# Designing a nanobody against a UPF0033 domain-containing protein

A surface that mixes charge, nonpolar side chains and exposed backbone poses a difficult chemical problem. A binder that covers its polar groups displaces water and must offer something in return, while still fitting closely around the nonpolar ones. The site studied here, on a UPF0033 domain-containing protein from Alphaproteobacteria, was such a surface, and the binder was a nanobody of 122 residues. All structures and binding outcomes below were predicted by computer, and none was measured experimentally.

Target sequence: MTARHRHFLDATGLVCPLPVLRARKVLQHMPEGAMLCITVTDDKAPRDFEDFCRDGGHKLESVTPVMDGIEIVILCGPKPPEEKEIAR

Starting nanobody: QVQLVESGGGSVQAGGSLRLSCAASGSISKIIMMGWYRQAPGKQRELVAAILWNGITNYADFVKGRFTISRDNAKNTVYLQMNSLKPEDTAVYYCKAIVRLASRGGRASAYWGQGTQVTVSS

Predicted complex (target, then binder):
Amino acid sequence: MTARHRHFLDATGLVCPLPVLRARKVLQHMPEGAMLCITVTDDKAPRDFEDFCRDGGHKLESVTPVMDGIEIVILCGPKPPEEKEIAR
Amino acid sequence: QVQLVESGGGSVQAGGSLRLSCAASGSISKIIMMGWYRQAPGKQRELVAAILWNGITNYADFVKGRFTISRDNAKNTVYLQMNSLKPEDTAVYYCKAIVRLASRGGRASAYWGQGTQVTVSS
């Protein structure tokens, strides 16, 4: 019942747009309902993640100061409709 | 470079209050986060309270309701109002800041203060 679906991404030191680009890559390979915990130091990152989550169907769970920066927690949303592969 | 200077520590009896201050100085473009951490002898340093530039705060569970973090952006200063102090609050209190340097554009660096002793007698 307590299976942990947390993934971690250290994006400290990175500036816009790198934290979101890195998080997008990680989220593409995460199951729906798993959580991504991102640590950032760029003050523009929380707003960028708000926009990213809204546009990508993820949920921004929290933005919290932590030991090494700002922790952003994202709940991975439903995957987009299946992409069609070119028939071969 | 950036310097953090803590003040306001000292000795107080249980139930008492103290107000800590931490002033950041140097070539700072923006203070992204400031906070208070503490370390008692034989224990690891732990978060007490922190505040982001946009006002979002975080408090450790053990201090919620007794301590309040606040800031004065004009002075690059953060405060910790510590009420209802207990002997368990005895520790060295450290200020930490994450700042963007004026000479560095978008990159941020973390700085620690030297610490200020808080001693709470029963």

Residues are numbered sequentially along each chain, without an antibody numbering scheme. One side of the target site held T41, the acidic loop residues D42 and D43, and the helical residues K44 and P46. The other ran from the strand V63 to P65, through the loop V66 to G69, to I70 in the next strand. The nanobody met this surface mainly with its three variable loops, CDR1, CDR2 and CDR3.

Each candidate was made from the best design so far, called the parent sequence, and compared with it. All changes were in the nanobody.

## K96Q

With K96Q in CDR3, predicted affinity was far lower. The lysine had hydrogen-bonded to the backbone of target M67 and formed a salt bridge with target D68, whereas the candidate had no reliable modelled position on the target. Glutamine is shorter and uncharged, so this loop probably called for the reach or positive charge of lysine. K96 was retained.

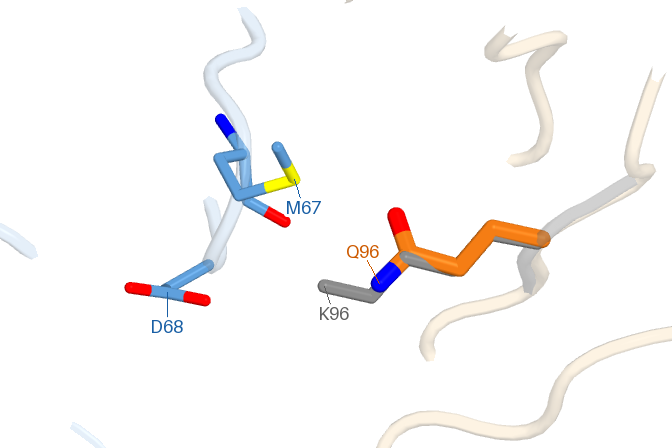
K96Q laid onto the parent's pose near target M67 and D68, with the old side chain gray, the new one orange and target residues blue. The close-ups each come from a single predicted structure, whose polar contacts are dashed; the discussion ignores those that don't recur across predictions.

## I98L

The I98L candidate was predicted to bind better and became the parent sequence. In CDR3, isoleucine had rested against target T41 and G69; leucine kept only the T41 contact. The contacts therefore did not explain the gain. Leucine branches farther from the backbone than its isomer, which may have allowed a more comfortable fit.

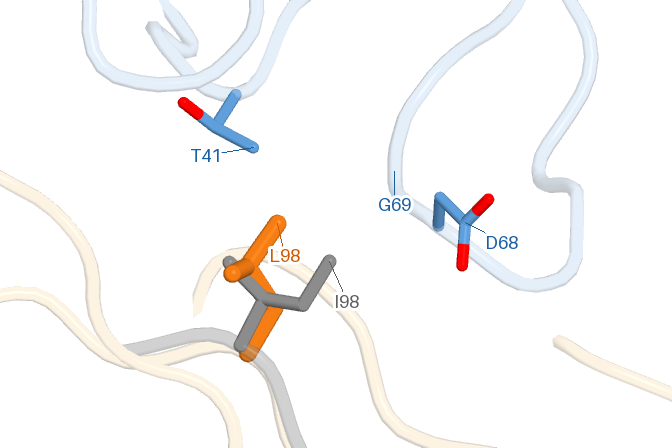
I98L with target T41, D68 and G69.

## W53N

Computed binding went down sharply with W53N, and the change was discarded. The CDR2 tryptophan had lain against target D43, P46 and I70, bridging the two sides of the site. With asparagine, the complex could not be modelled with confidence. A small polar amide was presumably a poor substitute for an aromatic ring beside proline and isoleucine.

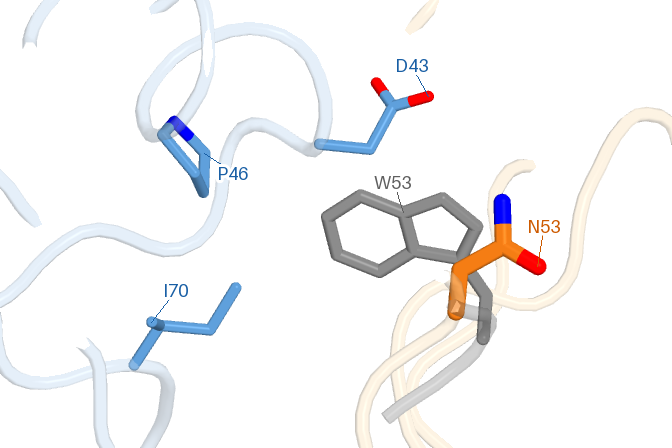
W53N with target D43, P46 and I70.

## L98P

The predicted effect of L98P was strongly negative. Leucine had contacted target T41, but no dependable binding arrangement emerged for proline. Proline reaches less far, lacks a backbone NH and restricts the chain, so it may have distorted this part of CDR3. The parent sequence kept L98.

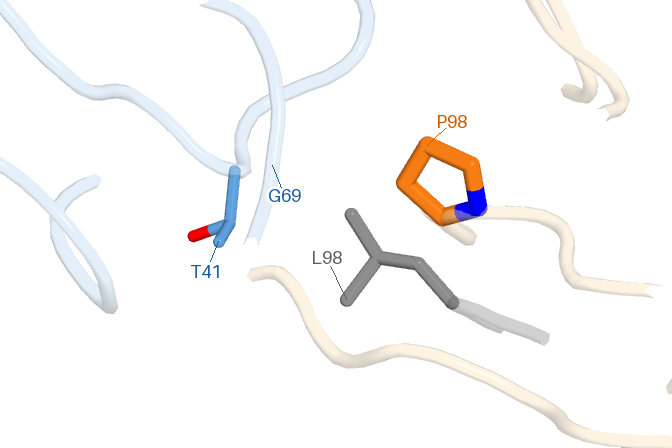
L98P with target T41 and G69.

## T57I + N58D + L98F

The combination T57I + N58D + L98F was predicted to bind far worse and was dropped. In the parent, CDR2 residue T57 had only grazed target P65, while N58 lay against target T64 and P65 and hydrogen-bonded to the P65 backbone. Nanobody L98 had touched target T41. The candidate's placement was too uncertain to assign new contacts. Aspartate lacks the side-chain hydrogen-bond donor of asparagine, and phenylalanine is bulkier than leucine, but no single change could be blamed.

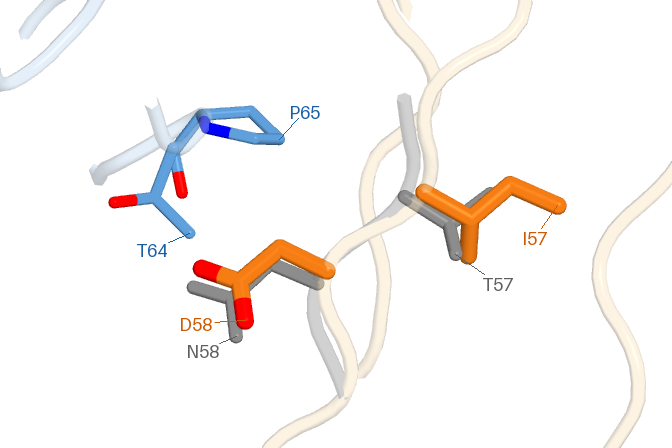
N58D and T57I laid onto the parent's pose near target T64 and P65.

## M33Q

Predicted affinity was higher with M33Q, which was carried forward. The CDR1 methionine had packed against target P65 and G69. Glutamine preserved the P65 contact and formed a hydrogen bond to the G69 backbone. Its similar length and polar tip probably let it fill the same space while satisfying an exposed peptide group. An unfavorable approach between the positive charges of nanobody R100 and target K44 also disappeared in this model.

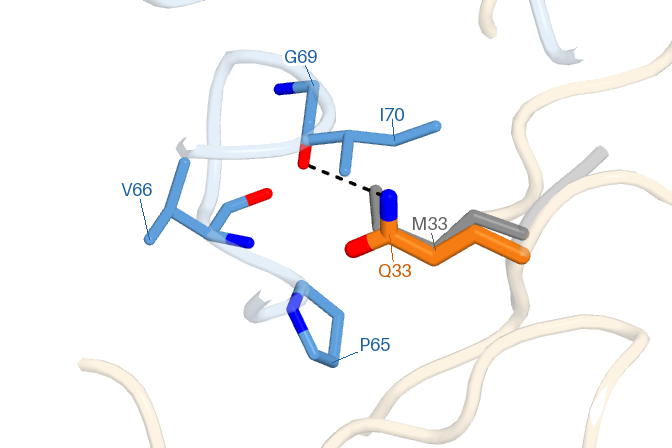
M33Q with target P65, V66, G69 and I70.

## A108P

A108P left predicted affinity about the same. Alanine and proline both touched target T41 from CDR3, so the ring appeared to be accommodated without adding anything useful. The parent sequence was unchanged.

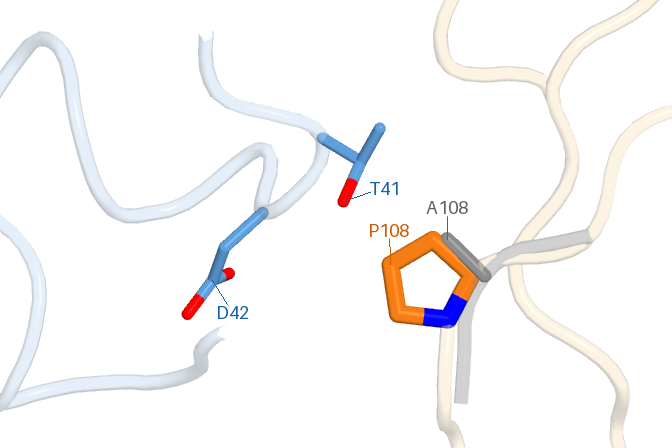
A108P with target T41 and D42.

## I56N

The predicted effect of I56N was roughly neutral, and the candidate was not adopted. The CDR2 isoleucine had packed against target V63. Asparagine instead hydrogen-bonded to that residue's backbone, while nanobody L52 gained a contact with V63. One kind of interaction seemed to have been traded for another of similar value.

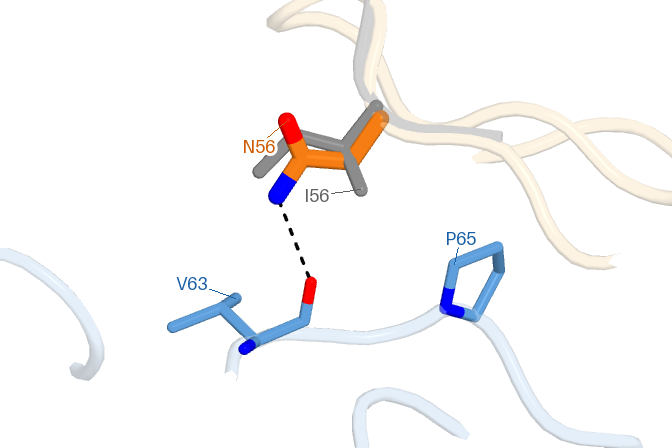
I56N with target V63 and P65.

## W53Y + I56N + A108P

Computed binding went up with W53Y + I56N + A108P, and all three changes entered the parent sequence. Tyrosine only brushed target D43 and P46, where tryptophan had packed against both and against I70. As before, nanobody N56 bonded to the backbone of target V63, L52 reached V63, and P108 touched target T41. Nanobody Q33 also gained a hydrogen bond to the backbone of target V66.

The smaller aromatic ring may have let the loops settle closer to the target backbone. However, although I56N and A108P had each been neutral alone, W53Y was never tested by itself, so the gain could be credited only to the combination.

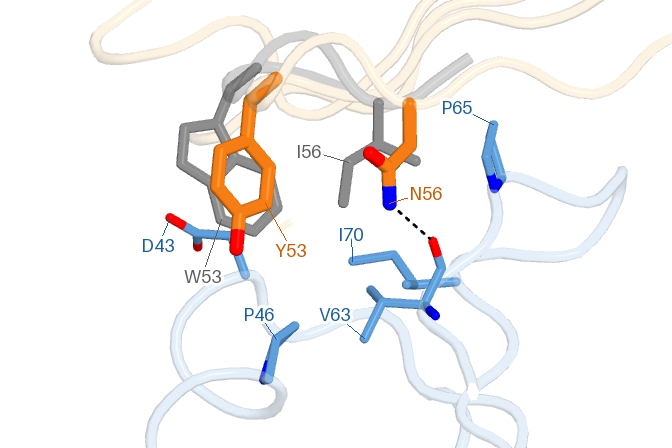
W53Y and I56N with target D43, P46, V63, P65 and I70.

## N58S

N58S gave a much lower predicted affinity and was rejected. Serine still touched target P65 and hydrogen-bonded to its backbone, but it lost the contact that asparagine had made with target T64. Closer packing of nanobody Y53 on target D43 did not compensate. The hydrogen bond alone was apparently insufficient, and the fuller fit of asparagine along the strand probably mattered too.

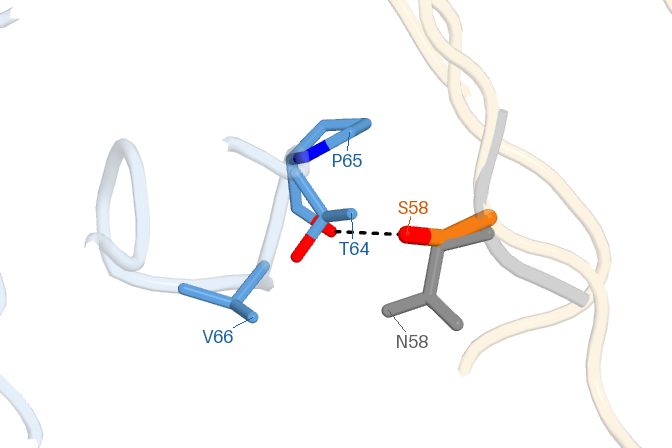
N58S with target T64, P65 and V66.

## K30N + A50R + I51D

For K30N + A50R + I51D, the predicted effect was severely negative, and the parent sequence stood. In CDR1, K30 had packed against target D43 and formed a salt bridge with it. In CDR2, A50 had sat against target P65, which I51 scarcely reached. No trustworthy complex was obtained for the candidate. The lost salt bridge, crowding by arginine or a charge in place of a nonpolar residue could each have contributed, but their effects were not separated.

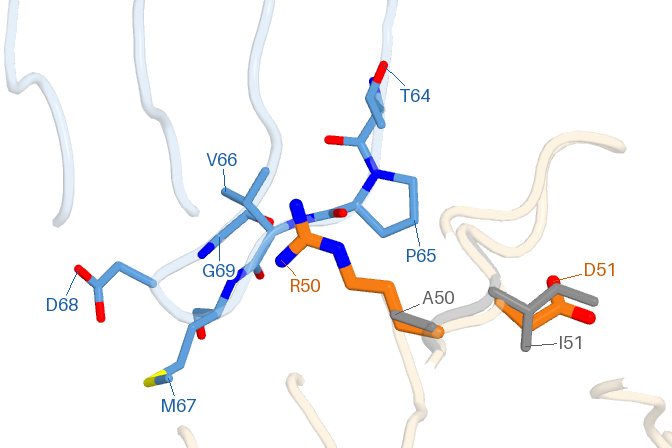
A50R and I51D laid onto the parent's pose near target T64, P65, V66, M67, D68 and G69.

## S103G

Computed binding held roughly steady with S103G, which was not kept. Neither serine nor glycine made a persistent target contact from this CDR3 position. Elsewhere, nanobody framework residue Y37 gained a hydrogen bond to the backbone of target M67, and nanobody L52 lost contact with target V63, with no evident net effect.

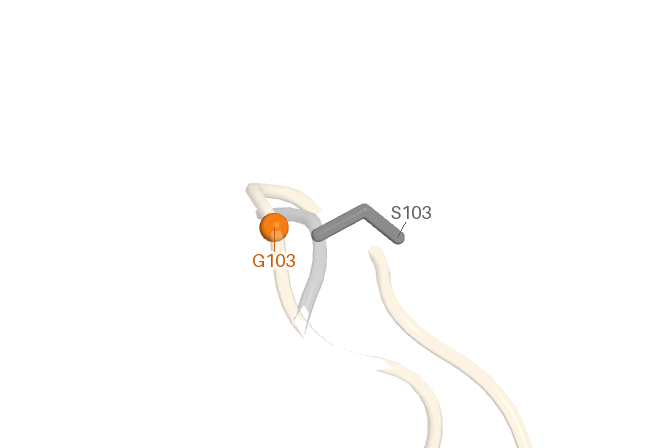
S103G, with no target residue close enough to be drawn.

## A50V + N58W + K96V

The A50V + N58W + K96V candidate was predicted to bind much worse and was set aside. Nanobody A50 and N58 had both contacted target P65, with N58 also touching T64, and N58 and K96 had bonded to the backbones of target P65 and M67, respectively. The model could not place the candidate convincingly. Added bulk near the proline and removal of the backbone-binding groups were both plausible causes, consistent with the earlier single changes at 58 and 96, though neither was isolated here.

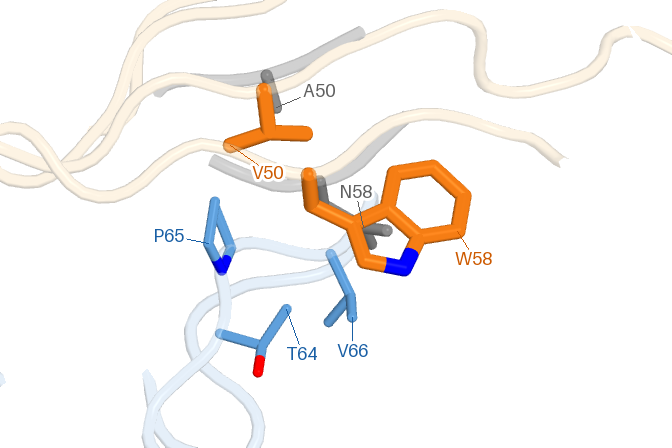
N58W and A50V laid onto the parent's pose near target T64, P65 and V66.

## R104P

The R104P candidate was predicted to bind about as well as the parent sequence, which was retained. This CDR3 position made no lasting target contact with either side chain, probably explaining why so drastic a substitution was tolerated. The hydrogen bond from nanobody Y37 to the backbone of target M67 appeared again, still without a clear benefit.

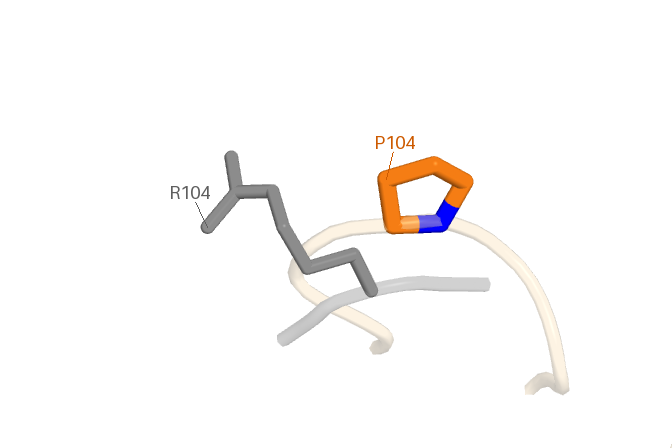
R104P, with no target residue close enough to be drawn.

## R100Y

With R100Y, computed binding went down steeply, so arginine stayed. From CDR3 it had formed salt bridges with target D42 and D43, despite lying near the like charge of target K44. Tyrosine merely packed against D43. The nanobody also shifted, separating its N58 from target T64 and its L98 from target T41. The charge pairing thus seemed to hold the wider interface in position.

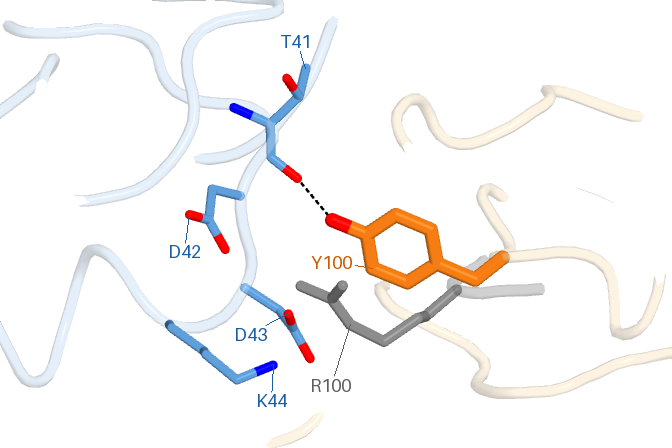
R100Y with target T41, D42, D43 and K44.

## N56R

Predicted affinity was lower with N56R, and the change was not adopted. Arginine, like asparagine, hydrogen-bonded to the backbone of target V63, and nanobody R107 gained a bond to the backbone of target G13. These contacts did not account for the decline. Since isoleucine and asparagine had performed similarly here, the length or charge of arginine may have been the drawback.

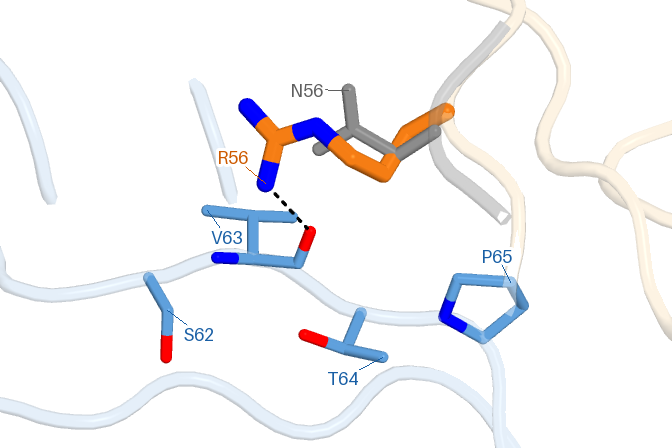
N56R with target S62, V63, T64 and P65.

## The resulting design

The best design overall carried M33Q + W53Y + I56N + I98L + A108P. It was predicted to bind far better than the starting nanobody, and its interface was modelled with confidence.

Final nanobody: QVQLVESGGGSVQAGGSLRLSCAASGSISKIIQMGWYRQAPGKQRELVAAILYNGNTNYADFVKGRFTISRDNAKNTVYLQMNSLKPEDTAVYYCKALVRLASRGGRPSAYWGQGTQVTVSS

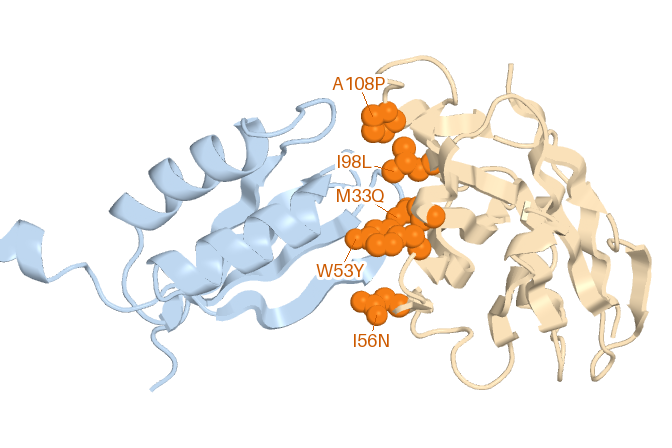
The final complex, with the target pale blue, the nanobody pale orange and the side chains that differ from the start as orange spheres.

## What this target wants from a binder

At the target's acidic loop, the predictions favored positive charge. Nanobody R100 paired with D42 and D43, and K30 also paired with D43, although K30 was never changed alone.

Along the target's strand and adjoining loop, they favored polar side chains of the right length to meet the backbone: nanobody Q33 at V66 and G69, N58 at P65, and K96 at M67. The lysine's salt bridge to target D68 was absent from the final model, while its backbone bond persisted. Nanobody position 56 accepted either asparagine or isoleucine beside target V63.

Packing completed the interface, with nanobody L98 against target T41, and I32, Y37, A50 and L52 against the patch formed by target V63, P65, M67 and I70. Both the leucine at 98 and an aromatic ring at 53 were favored, whereas nanobody positions 103, 104 and 108 tolerated the substitutions tried.

The predictions argued against removing the charge at nanobody position 96 or 100, shortening N58, or placing asparagine at 53, proline at 98 or arginine at 56. Overall, they favored a binder that paired with the target's aspartates and satisfied its exposed backbone while keeping a close fit around it.